# A minibinder against Mycena gluconokinase

The target is gluconokinase from Mycena.

Target sequence: MSAMESVLIVVMGVSGTGKSTLGTALAASLHMPYIDGDDLHPRSNVNKMAAGRPLTDADREPWLHAIRNTAERLVADQSVSGPARGDVAKGTETGSPTPHASGVVVACSALRRAYRDILRGFDVGAGGADPDAQGARTVLPTYFVFIDGSREVLLERMLKRNGHFMKATMLDSQLTTLEDPRSEEGVVVLSVQDTTQTQVEKAVGALKAFRQGYKDDHVDD

Starting binder sequence: MSPELKALLKRVFAFLEEARKEFEAIFARFESGEIGEKEYDEQVEKYYEKNEKRFKEFAKEIEALQ

In silico complex, binder last:
């Protein structure tokens, strides 16, 4: 009766903030699958990055759509299989009859507003990756979990951890690219200095509040 | 954060900014066709090798502040 809507949760932030660690832990806590967005880059992007060449927005757009499409397909598969399969497939320790929240957690830097809008499923002039799916599109509320850290804190941590120059340039470049998301709807801001456990607890609490607000706005649906 | 650490990090930021300009110059020469792919790869390798050494000097300085 009160099953929550399926969600996409994007763990975002610059390199070195622990997106994978938090994303894995948050997914486990929510009983959702976890996807590393970097695994979905097209081959051309992988080759370009390996050659030390910067990606353009045009390079990133197909990648961001691939992330969104993958999330939609995975959520659709959860709905077809029903709650029991979701309980057994990921993060479930016992055969609980209580339905778990349906959704997916993705790690993606998502540094610019336009990238976040693609992940939100907003139409940015493209018909999406699959134009045949227009009548079957999944409504998928999307929230961002932003791991925030000052340039000084992040650089200090990298230097103290015997970090490499290439990673420092990536960090600096990404901090320059970052368009601050905190004023946007559905964004949780976490400190890079909190433990992973504290980050998960704060994220779960904030996401619960967002999802309750969404349900209240759609109560007669 | 101590004044000494803040000053060190400011120097690291300045170093990273100069390194970025250096990389952009190498890439611009490749994009314009002044240098080919093989020479670009060689210059990028030398760029990283040189700046890794300088970056490790900063890592030693931060360790000494402990």

All structures and outcomes described here come from model predictions, and none has been measured experimentally.

## Around the target's Glu156, Phe165 and Pro54

The first mutant carries I62Y, in the binder's second helix, where Ile62 rests against the target's Glu156, Leu159 and Lys160. Predicted affinity increases over the starting design, and this mutant becomes the reference. Tyr62 keeps those contacts and adds a hydrogen bond to Glu156, so a ring with a polar tip probably suits this mix of hydrophobic and charged neighbors. Elsewhere, the binder's Leu5 and Leu9 lose touch with Glu156, while its Arg20 gains a salt bridge to the target's Asp172.

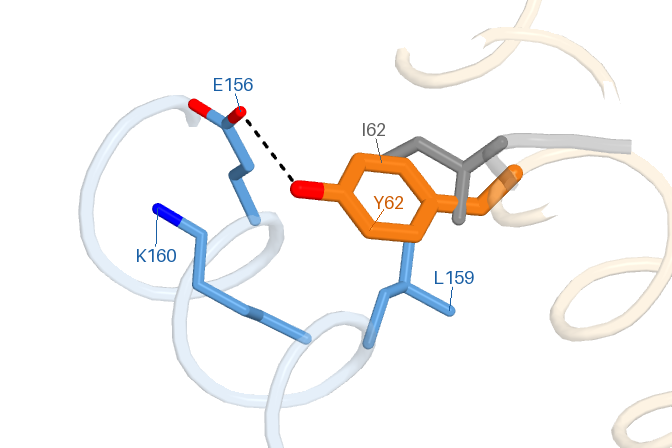
I62Y is shown with the old side chain in gray, the new one in orange, and the target's Glu156, Leu159 and Lys160 in blue. These views use one predicted model apiece and draw its polar contacts as dashes; the text counts only contacts that most of the models share.

In the binder's first helix, A19I enlarges an alanine that touches the target's Phe165. The mutant comes out behind in the prediction. Ile19 still reaches Phe165, but the binder's Leu16 and Tyr47 no longer do, and its Glu52 loses a hydrogen bond to the target's His164. The branched side chain seems to crowd the residues that gather around the ring.

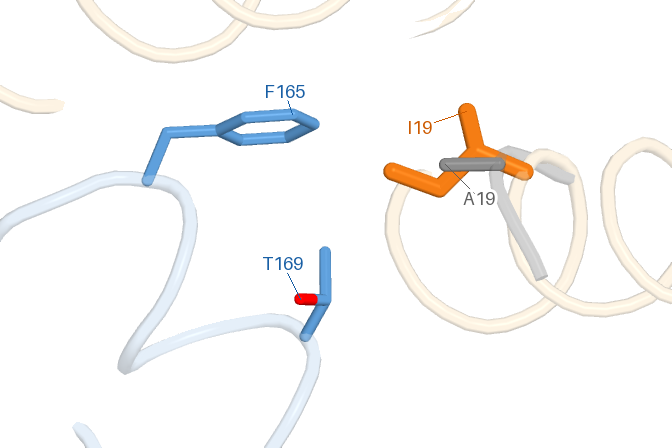
A19I is shown beside the target's Phe165 and Thr169.

One turn along, F23H replaces a binder phenylalanine that leans on the target's Pro54. Predicted binding is essentially unchanged, and the swap is not kept. His23 only grazes the target's Gly52, while the binder's Leu5 regains contact with Glu156 on the target. The contact between Phe23 and the proline appears to be dispensable.

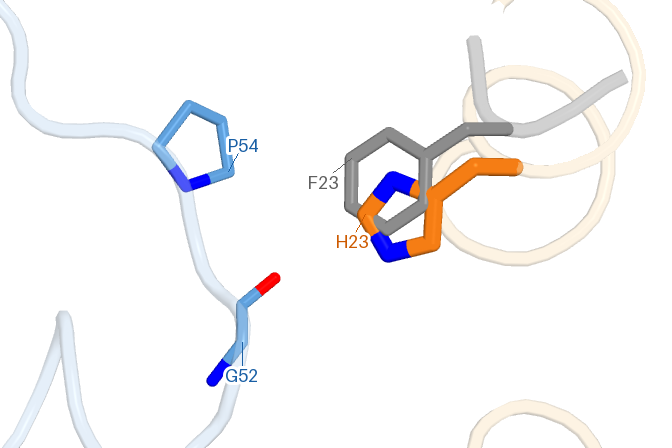
F23H is shown near the target's Gly52 and Pro54.

N51G removes the side chain of the binder's Asn51, which lies against the target's Phe165 from the second helix. The calculation favors this mutant, and it becomes the reference, now carrying both I62Y and N51G. Gly51 hardly meets Phe165, and the binder's Leu16 picks up a contact with the target's Thr169. Glycine usually costs a helix some stability, but taking a polar amide away from the ring may let the two surfaces settle together more comfortably.

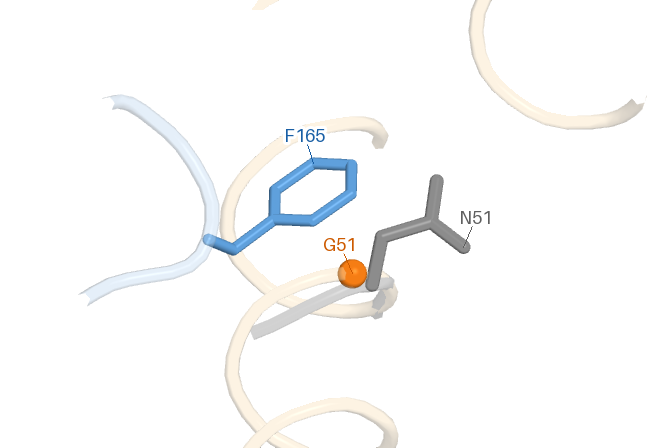
N51G is shown next to the target's Phe165.

## The target's Glu152–Lys160 helix and its neighboring loops

L9R puts a positive charge in the binder's first helix, where Leu9 contacts the target's Glu152 and Leu155. Predicted binding is much weaker. Arg9 touches Glu152 without forming a salt bridge, and the contact with Leu155 disappears. Despite the acidic residues nearby, this position seems to serve as nonpolar cover for the target's leucine.

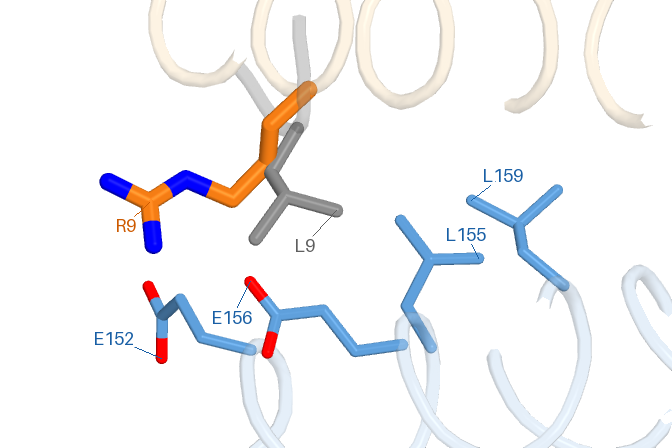
L9R is shown with the target's Glu152, Leu155, Glu156 and Leu159.

Farther along that binder helix, F30L replaces a ring that lies against the target's Arg53. The calculation rates the mutant about level with the reference, which stays in place. Leu30 makes the same contact, suggesting that an aromatic ring offers no special benefit beside this arginine.

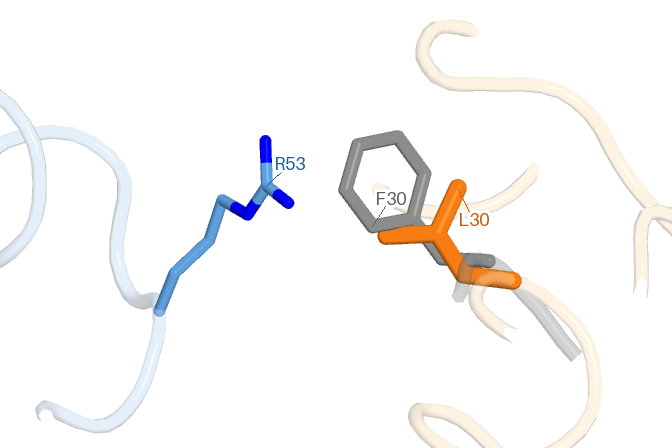
F30L is shown beside the target's Arg53.

The binder's Phe55, in the second helix, nestles among the target's Leu159, Gly163, His164, Phe165 and Ala168, and F55H gives it a smaller, more polar ring. This mutant is expected to be a far weaker binder. His55 forms a hydrogen bond to the backbone of Leu159, but of the former packing only that with Phe165 remains. The new bond apparently cannot repay the loss of a well-filled, largely hydrophobic pocket.

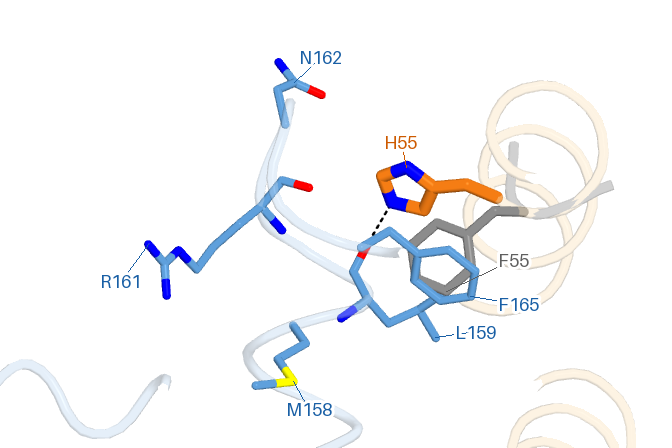
F55H is shown with the old binder laid onto the new pose, near the target's Met158, Leu159, Arg161, Asn162 and Phe165.

F30D places an acid where the binder's Phe30 meets the target's Arg53. Predicted affinity scarcely moves, and the swap is not adopted. Asp30 does form a salt bridge with the arginine. Such a pair may gain little overall, since both charges already interact well with water.

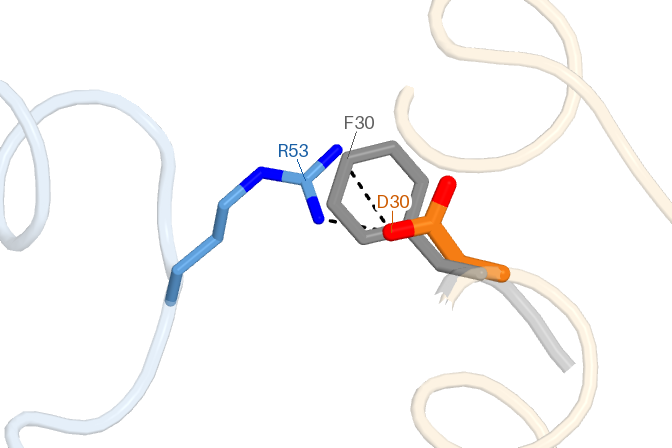
F30D is shown with the target's Arg53.

## The target's Phe165 patch and Ala51–Pro54 edge

Y48F removes the hydroxyl from the binder's Tyr48, a second-helix residue that contacts the target's Phe165 and Met166. The prediction shows no real difference, so the tyrosine stays. Phe48 keeps both contacts, which suggests that the ring does the work here.

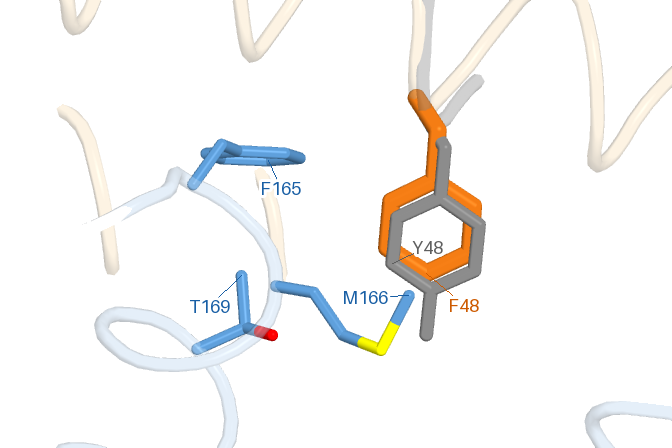
Y48F is shown with the target's Phe165, Met166 and Thr169.

A19L brings leucine to the spot where the binder's Ala19 touches the target's Phe165. The swap is disfavored by the calculation. Leu19 keeps that contact, and the binder's Tyr47 gains a hydrogen bond to the target's Thr169. However, the binder's Leu16 loses Thr169, and its Glu52 no longer rests against the target's His164. As with isoleucine, added bulk seems to disturb the neighbors, so the likely problem is size more than a particular branching pattern.

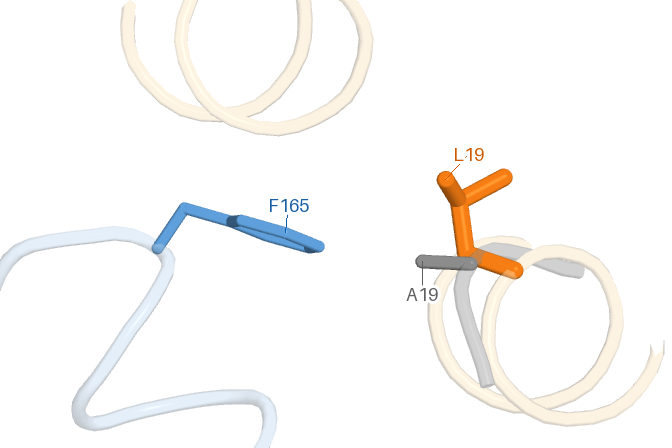
A19L is shown beside the target's Phe165.

F55M exchanges the binder's Phe55, held in the pocket between the target's Leu159 and Ala168, for a flexible chain. Predicted binding is about as strong as before, and the reference is unchanged. Met55 contacts the target's Gly163, Phe165 and Ala168 and reaches Met158, while giving up Leu159 and His164. A sizable nonpolar side chain can apparently fill the pocket without being aromatic.

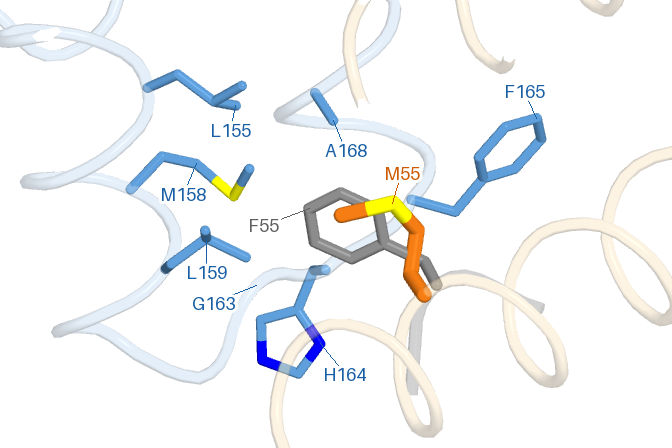
F55M is shown among the target's Leu155, Met158, Leu159, Gly163, His164, Phe165 and Ala168.

At the same binder position, F55S puts a short polar side chain in place of the ring that spans that pocket. The mutant comes out far behind in the prediction. The model cannot place this binder on the target with confidence, so no new contacts can be described. Serine presumably leaves the pocket unfilled, consistent with a need for hydrophobic bulk.

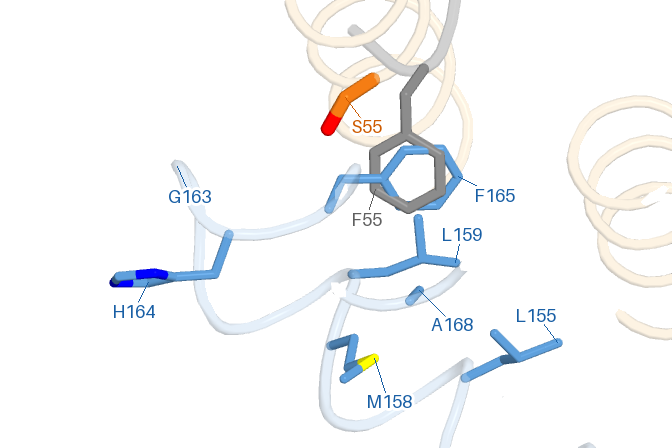
F55S is shown with the target's Leu155, Met158, Leu159, Gly163, His164, Phe165 and Ala168.

With F30I, a branched aliphatic residue replaces the binder's Phe30 alongside the target's Arg53. The calculation has no clear preference, and the swap is set aside. Ile30 also rests against the arginine. Phenylalanine, leucine, aspartate and isoleucine all fare alike, so this position probably contributes little.

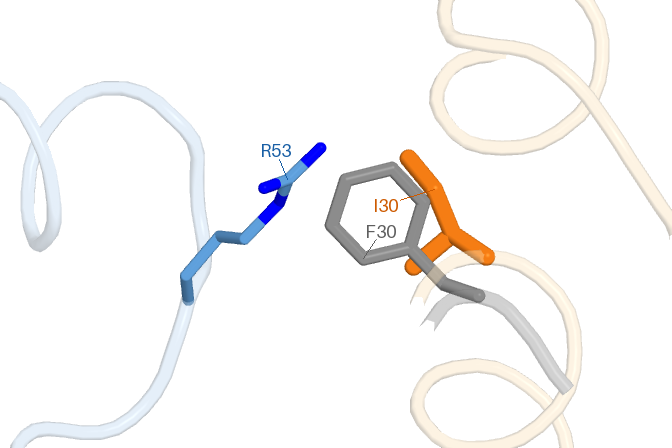
F30I is shown next to the target's Arg53.

D41N neutralizes the binder's Asp41, which only brushes the target's Ala51 from the second helix. Predicted affinity holds roughly steady, and the aspartate is retained. Asn41 makes equally faint contact, so the charge here likely matters little to the target.

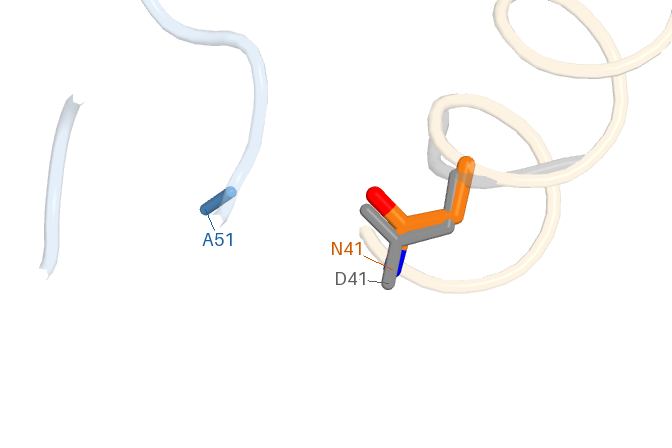
D41N is shown near the target's Ala51.

## From the target's Asp172 across to Leu155

R20Y replaces the binder's Arg20, the first-helix residue that forms a salt bridge with the target's Asp172. Predicted affinity decreases. Tyr20 finds no lasting contact with the target, and the binder's Leu16 and Phe23 lose the target's Asp172 and Pro54, respectively. The binder's Phe55 does gain contact with the target's Leu155. Unlike the pair tried at position 30, this salt bridge seems useful, perhaps because it also holds neighboring residues against the target.

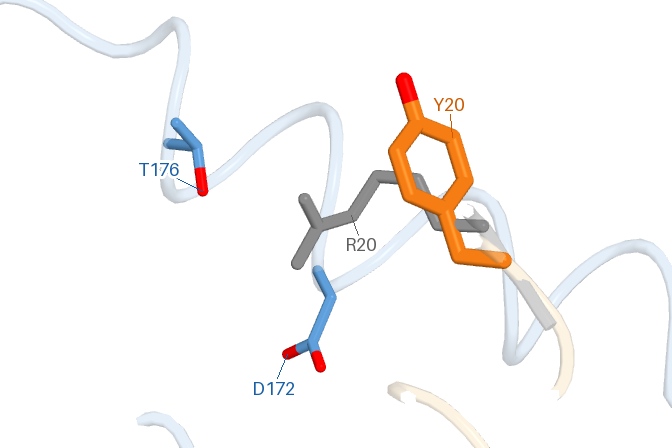
R20Y is shown with the target's Asp172 and Thr176.

L16A shortens the binder's Leu16, which lies across the target's Phe165, Ala168, Thr169 and Asp172. The calculation strongly disfavors this mutant. Ala16 loses Phe165 and only skims the others. The binder's Arg20 and Phe55 make new contacts with the target's Ser173 and Met158, respectively, but these apparently cannot make up for a gap in the middle of the interface.

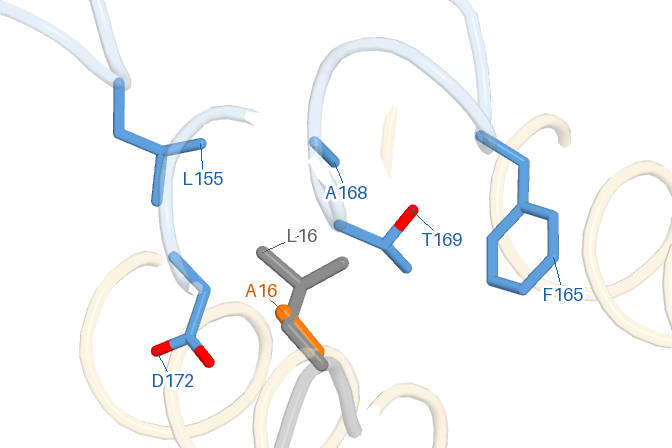
L16A is shown among the target's Leu155, Phe165, Ala168, Thr169 and Asp172.

F55Y adds a hydroxyl to the binder's Phe55, the ring enclosed by the target's Leu159, Gly163, His164, Phe165 and Ala168. The mutant is expected to bind about as well as the reference and does not replace it. Tyr55 preserves all those contacts. The pocket seems to tolerate a polar tip as long as a large, mostly nonpolar body fills it.

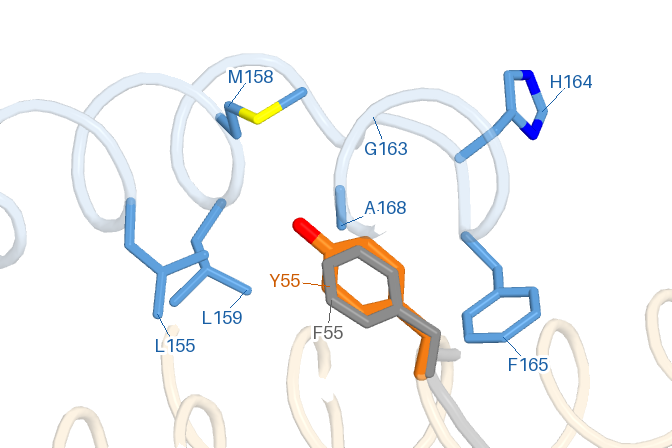
F55Y is shown with the target's Leu155, Met158, Leu159, Gly163, His164, Phe165 and Ala168.

L9E introduces a negative charge where the binder's Leu9 touches the target's Glu152 and Leu155. Predicted binding is weaker. Glu9 keeps both contacts but also presses close to the target's like-charged Glu156, and the binder's Tyr62 loses both its hydrogen bond and its packing with that residue. Repulsion probably contributes, although the larger predicted loss with arginine suggests that covering Leu155 matters more than the sign of the charge.

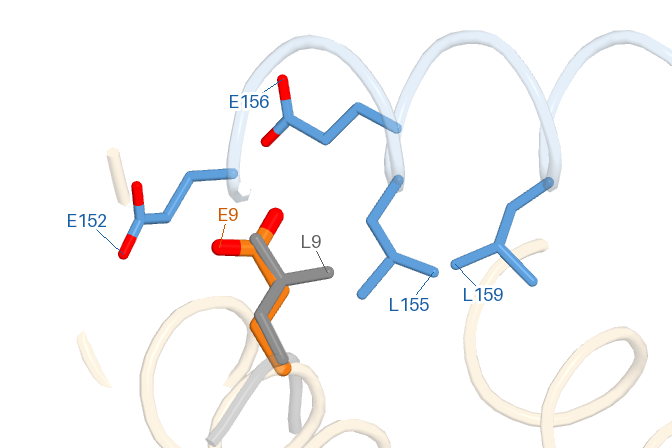
L9E is shown with the target's Glu152, Leu155, Glu156 and Leu159.

## The whole interface

The best design overall carries I62Y and N51G. It comes out far ahead of the starting binder in the prediction, and its interface is modelled with confidence.

Final binder sequence: MSPELKALLKRVFAFLEEARKEFEAIFARFESGEIGEKEYDEQVEKYYEKGEKRFKEFAKEYEALQ

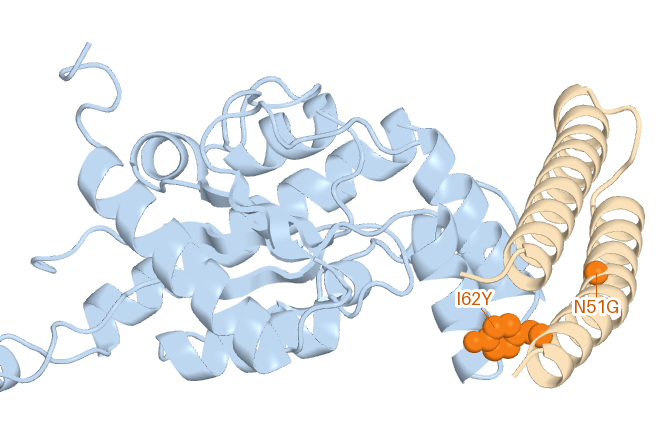
The final complex is shown with the target in pale blue, the binder in pale orange, and the side chains that differ from the start as orange spheres.

The predictions favor a binder that covers the target's hydrophobic surface from Leu155 and Leu159 to Phe165 and Ala168. Binder positions 9, 16 and 55 appear to carry this core. Leucine is preferred to either charge at 9 and to alanine at 16. Position 55 calls for a large, mostly nonpolar side chain such as phenylalanine, tyrosine or methionine, with histidine and serine strongly disfavored.

Close to the target's Phe165, the calculation prefers small binder residues: alanine over leucine or isoleucine at 19, and glycine over asparagine at 51. Either phenylalanine or tyrosine serves at 48. On the flanks, it favors the binder's Tyr62 hydrogen bonding to the target's Glu156, and the binder's Arg20 pairing with the target's Asp172. Binder positions 23, 30 and 41, which face the target's Ala51–Pro54 edge, tolerate every swap tried. The changes to avoid, according to the predictions, are those that hollow out the core, put a charge against the target's Leu155, crowd its Phe165 or leave its Asp172 without a partner.